Student: Which surface of the target does this minibinder cover? The target is an SDR family NAD(P)-dependent oxidoreductase, possibly just one domain of it.

Target sequence: MGGCRSHAHPITWAGRQHVTAVTQDVRHQPSDELLSAIGGRSVDVLINNAAQGAQHAEPGDIAAEGVLNAVDVNVAGPLRMVQAILPNLLAAPDPVIINVTSRLGSMAAQARGDYSELSTSYAYKISKAAQNMLTISLAHDLAGRVRCWAVHPGKLGH

Starting binder, 64 residues: SWIFTNYETGEEFEVEVDPNIPPDTEPGMLARAARVLSELARLAEEEGLTEEDLPPSVVPFLRD

Modelled complex:
């Protein structure tokens, strides 16, 4: 649901302009502040948008800790959020979880070399591939109760 | 635009956000989600953030 910040310049959503912003580091369990802001309300849509990568480096120079951190943010983070909010999602009439992924996380596309000219970190690519597996797993286990989809940017007008 | 994948069916949906469509006429959940995602991307760009630089302390907005 919405972004991660209070809007100084609110934009329009479906006739409502109410936005509540709460800061949460997704590497940690949801804070009491976040849980209180949700309260007992139903949640129609959960969007897991936070992301972390690392610097691109040659294989011999890649910091393994960066890979672990990216998985913590990009994979465990969404899992923590889903676990905390699942009761509120289940209370909604047609709930959905949307995990923001990247084409860079597509193992098939990467194997074909589709993005070979881009200098992107192993941490990011690995974590987004793992996030895709999380999304698939949630989609199957929550089928019929909560929809779980992946999303990534597409081309304009296509 | 935003490409959504339904892993229960394997179907992909491309959703375009038209800034000229009034927000009170947004017809479905995917269209509303795409608009939120576009606004989040715009705000990140205004702050100089990139796909790999988003701070982990940034949490998706809650909707009323």
């Amino acid at each position: 649901m919405g972004g991660c910040r209070s809007h100084a310049h609110p934009i329009t959503w479906a006739g409502r302009q109410h936005v509540t912003a709460v800061t949460q580091d997704v590497r940690h369990q949801p804070s009491d502040e976040l849980l209180s802001a949700i309260g007992g309300r139903s949640v129609d849509v959960l969007i897991n948008n936070a992301a972390q990568g690392a610097q691109h480096a040659e294989p011999g120079d890649i910091a393994a800790e960066g890979v672990l951190n990216a998985v913590d943010v990009n994979v465990a983070g969404p899992l923590r959020m889903v676990q905390a909010i699942l009761p509120n999602l289940l209370a909604a009439p047609d709930p959905v979880i949307i995990n923001v992924t990247s084409r860079l996380g597509s193992m098939a596309a990467q194997a074909r070399g589709d993005y070979s000219e881009l200098s992107t970190s192993y941490a990011y690519k690995i974590s987004k591939a793992a996030q895709n597996m999380l999304t698939i797993s949630l989609a199957h286990d929550l089928a019929g109760r909560v929809r779980c989809w992946a999303v990534h940017p597409g081309k304009l007008g296509h | 635009s935003w490409i959504f994948t339904n892993y229960e069916t394997g179907e992909e949906f491309e959703v375009e956000v038209d800034p000229n469509i009034p927000p009170d006429t947004e017809p479905g959940m995917l269209a509303r989600a795409a608009r939120v995602l576009s606004e989040l991307a715009r705000l990140a760009e205004e702050e100089g953030l990139t796909e790999e630089d988003l701070p982990p302390s940034v949490v998706p907005f809650l909707r009323d």

Tutor: It covers several largely hydrophobic strands and the loops and helices beside them. The binder's first strand pairs with the target's backbone from Ala150 to Gly154, while its helix rests on target residues including Val45, Ile47 and Trp149. Every structure here, and every gain, loss or lack of effect, is a computational estimate rather than a measurement.

Student: What happens on changing proline 60 to leucine?

Tutor: The modelled interface improves greatly. Pro60, in the binder's third strand, has no lasting target contact, whereas Leu60 forms a backbone hydrogen bond with the target's Thr20 and nestles against its Leu34 and Ile38. Leucine probably helps by combining a hydrophobic side chain with the backbone NH that proline lacks. The binder also shifts: its Arg32, Pro56 and Val58 gain hydrogen bonds to the target's Gln17, Gln24 and Val22, respectively, while its Leu40 leaves target Asn49. This mutant becomes the parent, the design on which further changes are made and judged.

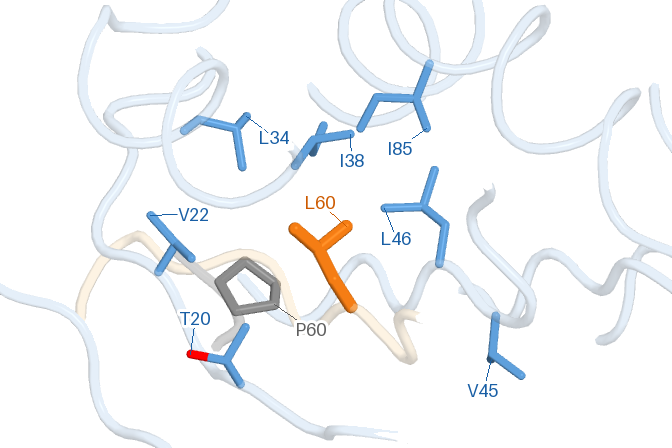
Proline 60 to leucine, with the old binder overlaid on the new pose: the old side chain is gray, the new one orange, and target residues, including Thr20, Leu34 and Ile38, blue. Each close-up shows one of several predicted models, with close polar atoms joined by dashes; the description keeps to bonds found in a majority of the models.

Student: What about glutamate 47 to leucine?

Tutor: The change is computed to be neutral, so the parent stays. Neither residue at this helix position keeps in touch with the target, so the added hydrophobicity apparently has no partner.

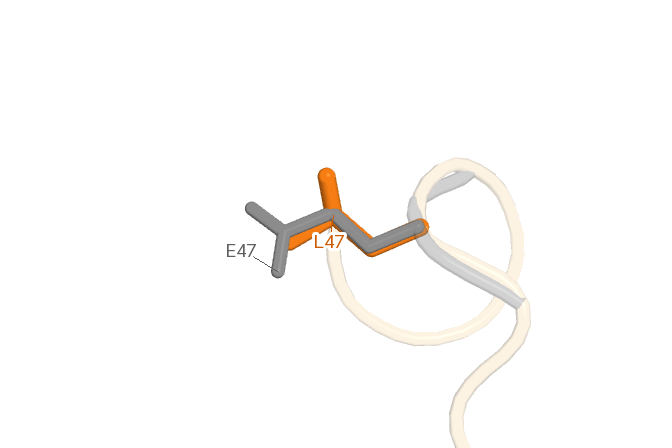
Glutamate 47 to leucine, with no target residue near enough to draw.

Student: Suppose we combine tryptophan 2 to phenylalanine, asparagine 6 to valine, phenylalanine 61 to arginine and leucine 62 to tyrosine?

Tutor: The modelled interface deteriorates severely, and the mutant is dropped. In the parent, Trp2 lies along target residues Val151 to Pro153, Asn6 meets target Trp149, Phe61 covers target Val19 and Val45, and Leu62 touches target Ile38 and Arg41. The mutant cannot be placed reliably, so its contacts are unknown. Disturbing two interface strands at once may be too much, but no single change can be blamed.

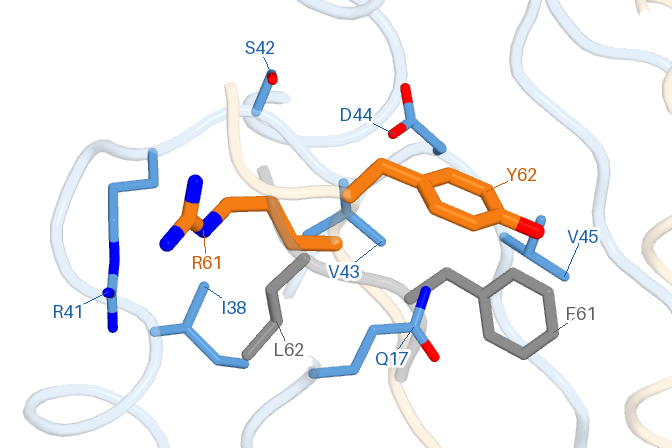
Phenylalanine 61 to arginine and leucine 62 to tyrosine, with target Gln17, Ile38, Arg41 and Val45.

Student: And methionine 29 to proline, glutamate 51 to aspartate, proline 56 to leucine and serine 57 to alanine?

Tutor: Together they are computed to make little difference, and none is kept. Pro29 gives up most of methionine's contact with target Val45 and Val96, Ala57 loses a hydrogen bond to target Asn49, and position 51 remains marginal. Leu56 keeps the backbone bond to target Gln24 and adds contact with target Asp25 and Gln52, so gains may offset losses.

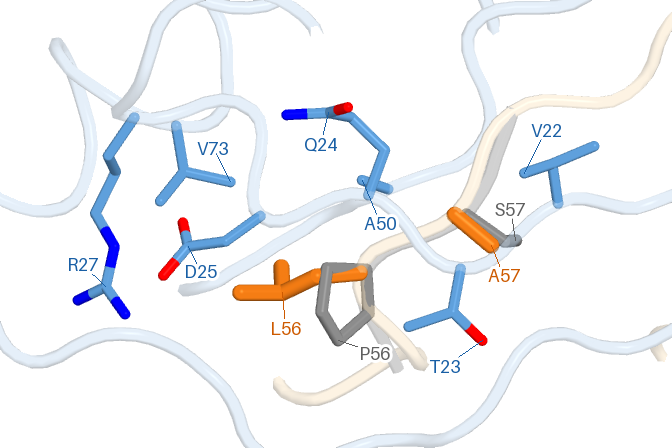
Proline 56 to leucine and serine 57 to alanine, with target Val22, Gln24, Asp25 and Ala50.

Student: How does serine 1 to glutamine fare?

Tutor: The modelled interface is about as good as before, and the parent stands. Both residues bond to the target's Gly154 through the backbone, which presumably makes the side chain unimportant.

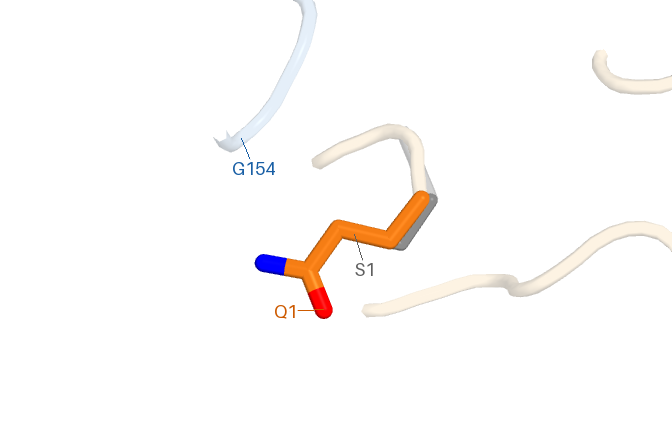
Serine 1 to glutamine, beside target Gly154.

Student: What does arginine 35 to asparagine do?

Tutor: Its computed effect is negligible, so Arg35 stays. The shorter asparagine loses contact with the target's Trp13, while the binder's Glu26 gains a salt bridge to target Arg147. Either these balance or neither matters much.

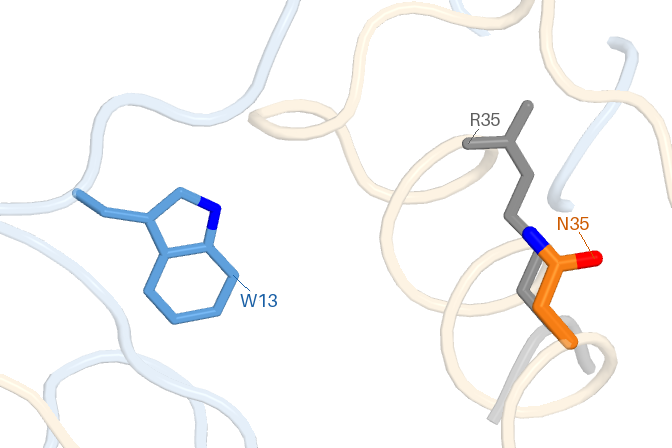
Arginine 35 to asparagine, with target Trp13.

Student: And glutamate 52 to glutamine?

Tutor: This is computed to be neutral and is not carried forward. Gln52 keeps the backbone bond to target Gly53 and still leans on target Tyr124. The negative charge and a hydrogen bond to target Ser121 disappear, suggesting that both are dispensable.

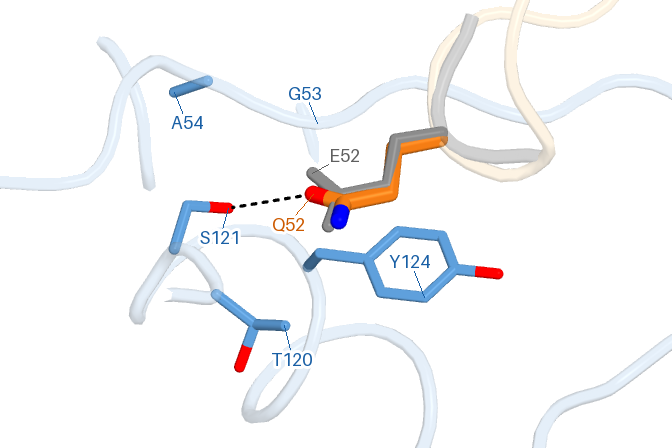
Glutamate 52 to glutamine, with target Gly53, Ser121 and Tyr124.

Student: What comes of serine 57 to phenylalanine?

Tutor: The modelled interface holds level, leaving the parent in place. Ser57 hydrogen-bonds to the target's Asn49; Phe57 bonds to that residue backbone to backbone and touches target Ala21. There seems to be room for a ring, but no reward.

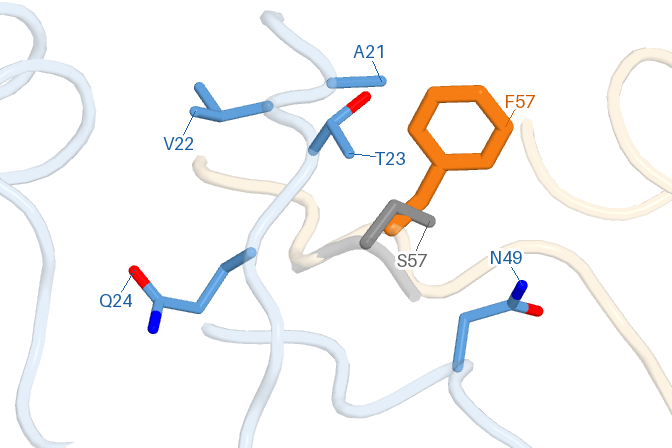
Serine 57 to phenylalanine, with target Ala21 and Asn49.

Student: What about leucine 60 to glutamine?

Tutor: That is computed to be strongly unfavorable, so Leu60 stays. Gln60 only grazes the target, losing the backbone bond to its Thr20 and the close fit against its Leu34 and Ile38. The binder's Phe61 also loses a backbone bond to target Val45, and its Asp64 a salt bridge to target Arg41. Glutamine has a backbone NH too, so the benefit of leucine probably depends on its nonpolar side chain anchoring the strand.

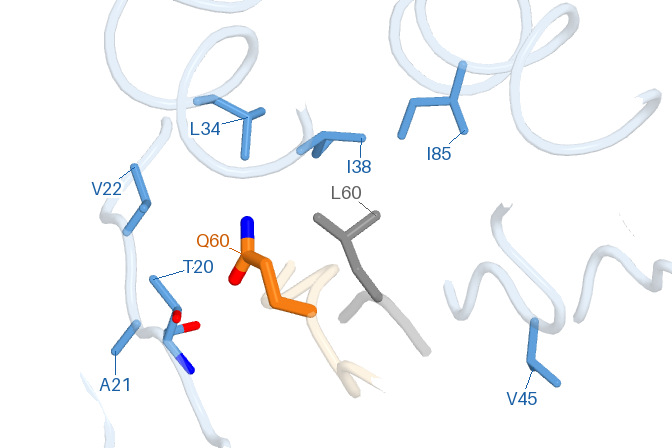
Leucine 60 to glutamine, with target Thr20, Leu34 and Ile38.

Student: And alanine 33 to serine?

Tutor: The computed result is essentially unchanged, and we keep the parent. Both small side chains merely brush the target's Ile47 and Ile98, which may be why a hydroxyl is tolerated. The binder's Leu60 loses touch with target Leu34 at no evident cost.

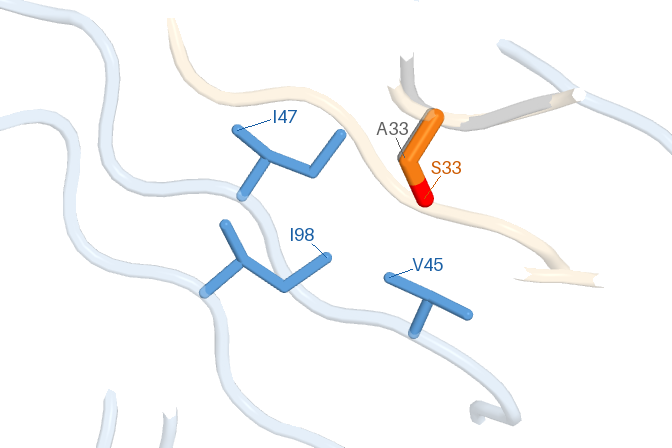
Alanine 33 to serine, with target Val45, Ile47 and Ile98.

Student: How does phenylalanine 61 to glutamine turn out?

Tutor: The modelled interface deteriorates, so Phe61 is retained. Gln61 preserves the backbone bonds to target Asp44 and Val45 but lacks the ring's contacts with target Gln17 and Val19. The binder's Arg32 and Asp64 also lose hydrogen bonds. Strand pairing alone seems insufficient here without nonpolar bulk.

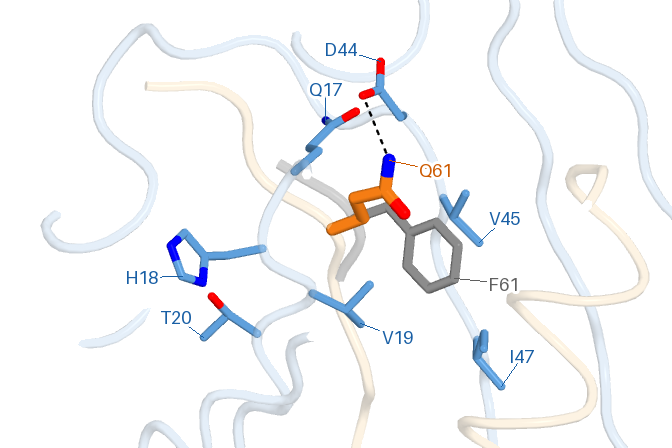
Phenylalanine 61 to glutamine, with target Gln17, Val19, Asp44 and Val45.

Student: Take phenylalanine 4 to leucine, glutamate 8 to lysine, leucine 30 to proline and leucine 60 to threonine. What follows?

Tutor: The combination is computed to be highly unfavorable and is discarded. No trustworthy placement of the binder emerges. In the parent, Phe4 sits on target Ile98, Trp149 and Val151, Glu8 on target Ala143, and Leu30 on target Trp149. Proline could disrupt the helix, and threonine may fill Leu60's hydrophobic site poorly, but the four effects cannot be separated.

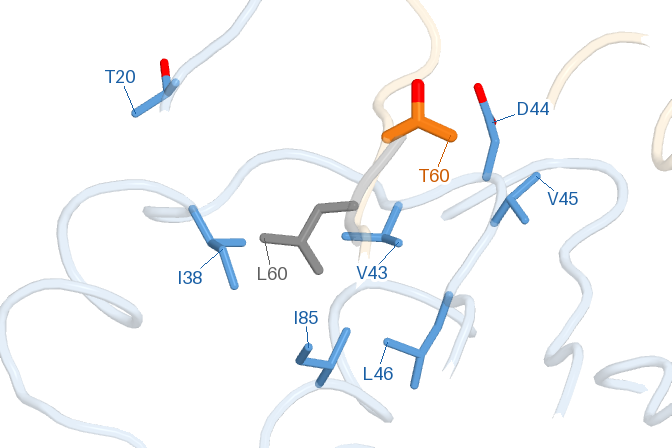
Leucine 60 to threonine, with target Thr20, Ile38, Leu46 and Ile85.

Student: What about leucine 62 to asparagine?

Tutor: It is computed to be unfavorable, and the parent remains. The backbone bond to target His18 survives, but contact with target Ile38 and Arg41 does not. Neighboring contacts rearrange too, with the binder's Leu60 trading target Leu34 for Leu46 and Ile85. A small polar side chain probably covers this patch less well.

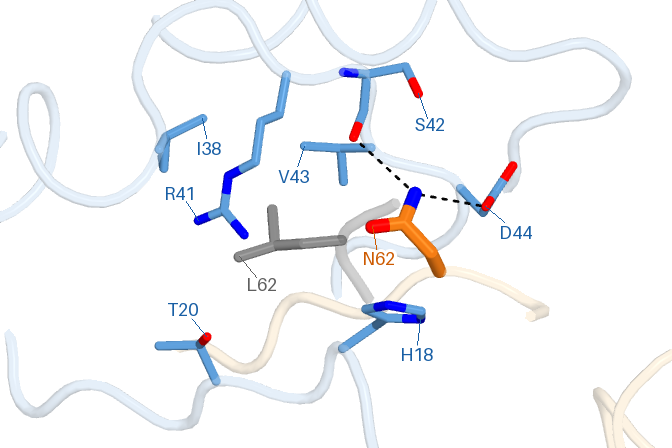
Leucine 62 to asparagine, with target His18, Ile38 and Arg41.

Student: And serine 1 to glutamate, serine 57 to proline, valine 59 to threonine and leucine 62 to phenylalanine?

Tutor: The modelled interface deteriorates sharply, so none is adopted. The binder shifts, although Glu1 still bonds to target Gly154 and Phe62 still touches target Ile38. Pro57 loses the hydrogen bond to target Asn49, and Thr59 loses valine's contacts with target Ala21 and Ile47, including a backbone bond. The binder's Leu54 and Pro56 lose backbone bonds as well. The third strand appears partly unzipped, though no one change is shown to cause it.

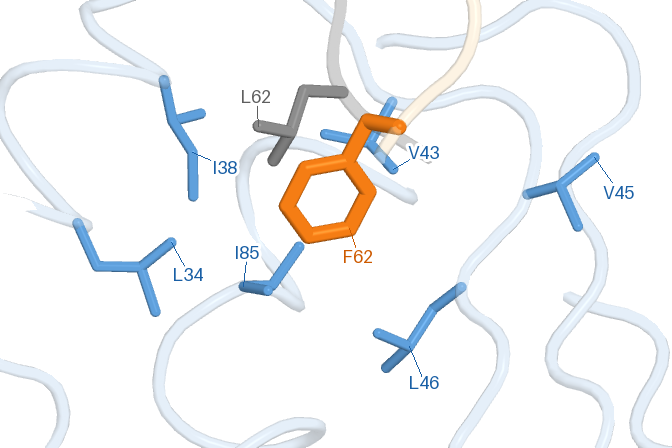
Leucine 62 to phenylalanine, with the old binder overlaid on the new pose, near target Leu34, Ile38 and Val43.

Student: What happens with glutamate 8 to tyrosine, phenylalanine 13 to valine, leucine 54 to glutamate and proline 55 to arginine?

Tutor: This mutant is computed to be favorable and becomes the parent, with all four changes. Glu8 touches only the target's Ala143, while Tyr8 also spreads over its Ala139 and His140. Val13 maintains contact with target Trp149. Arg55, replacing a scarcely engaged proline, lies against target Ala50 and Ala51 and takes over Leu54's backbone bond to the latter, while Glu54 meets target Gln52. The binder's Tyr7 and Pro23 also gain hydrogen bonds. Broader loop contact plausibly explains the gain, but the credit belongs to the set.

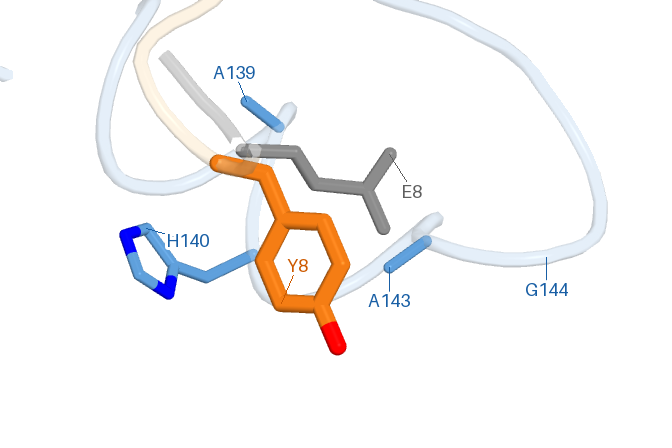
Glutamate 8 to tyrosine, with target Ala139, His140 and Ala143.

Student: How about threonine 5 to leucine, arginine 32 to glutamate, valine 58 to methionine and aspartate 64 to glutamate?

Tutor: Against the new parent, the modelled interface deteriorates greatly, and the mutant is set aside. Leu5 and Met58 keep their backbone bonds, and Met58 reaches target Leu34 and Leu46. Glu32 swaps a hydrogen bond to target Gln17 for a salt bridge to target Arg16. Glu64 loses the salt bridge to target Arg41, and the binder's Tyr7 and Pro23 lose their new bonds. These mixed contacts do not readily explain so large a decline.

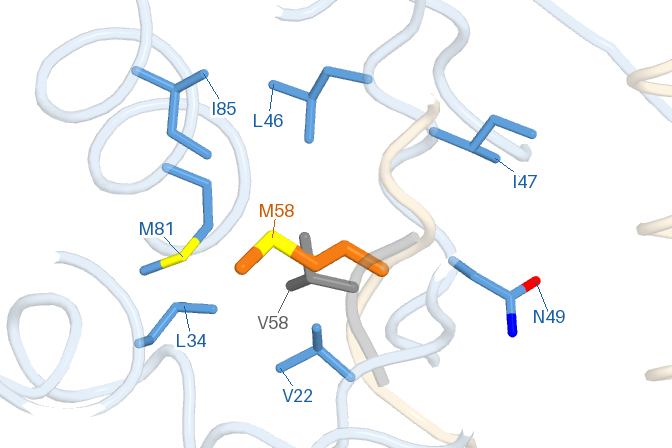
Valine 58 to methionine, with target Val22, Leu34, Leu46 and Met81.

Student: And phenylalanine 61 to serine?

Tutor: The change is computed to be unfavorable and is not kept. In this parent, Phe61 touches the target's Trp13, Gln17, Val19, Val45 and Ile47. Ser61 retains the backbone pairing and adds a hydrogen bond to target His18, but of those five it rests only on Val45. As with glutamine, polar contacts seem a poor substitute for the ring.

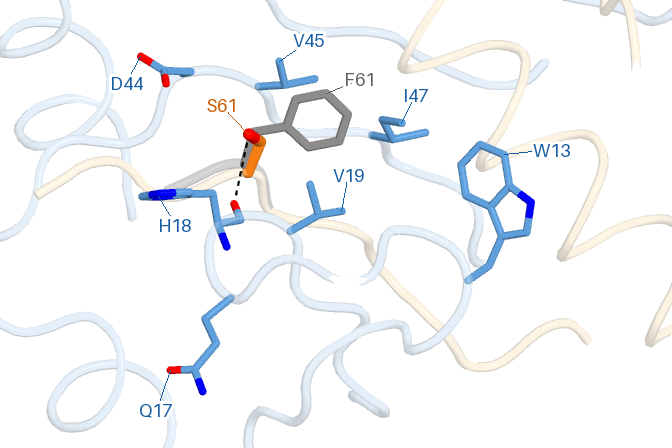
Phenylalanine 61 to serine, with target Trp13, His18, Val19, Val45 and Ile47.

Student: Which design is best overall?

Tutor: The current parent, which carries Tyr8, Val13, Glu54, Arg55 and Leu60. Its interface is confidently predicted and is computed to be far more favorable than the starting one.

Final binder: SWIFTNYYTGEEVEVEVDPNIPPDTEPGMLARAARVLSELARLAEEEGLTEEDERPSVVLFLRD

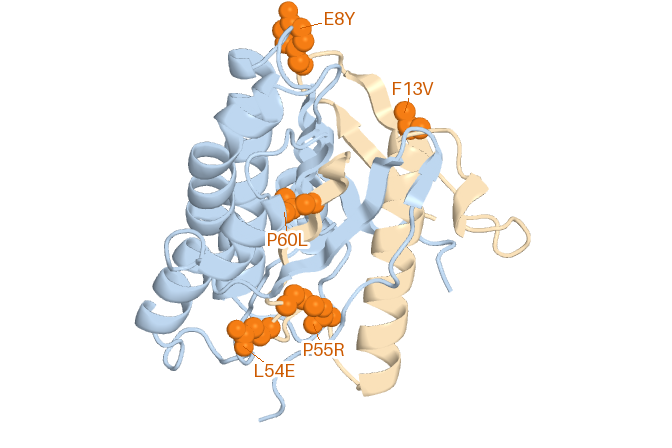
The whole final complex, with the target pale blue, the binder pale orange and the side chains that differ from the start as orange spheres.

Student: So what does this target want from a binder?

Tutor: The predictions favor two strands that pair with the target's backbone while covering its hydrophobic side chains. The clearest evidence is in the binder's third strand: a nonpolar residue such as leucine at 60, facing target Leu34 and Ile38, a large hydrophobic ring at 61, over target Val19, Val45 and Ile47, and leucine at 62. The binder's Val58 and Val59 extend that pairing. Its Trp2, Ile3 and Phe4 cover the target between Trp149 and Gly154, although no single change tests them. The loop residues Tyr8 and Arg55 add contact, but are favored only as part of a group.

Binder positions 1, 33, 35, 47, 52 and 57 tolerate the single changes tried, without benefit. The predictions disfavor proline at 60 and polar replacements at 60, 61 or 62, even where the backbone bonds survive. More tentatively, they argue against proline at 30 or 57, and against disturbing both interface strands at once.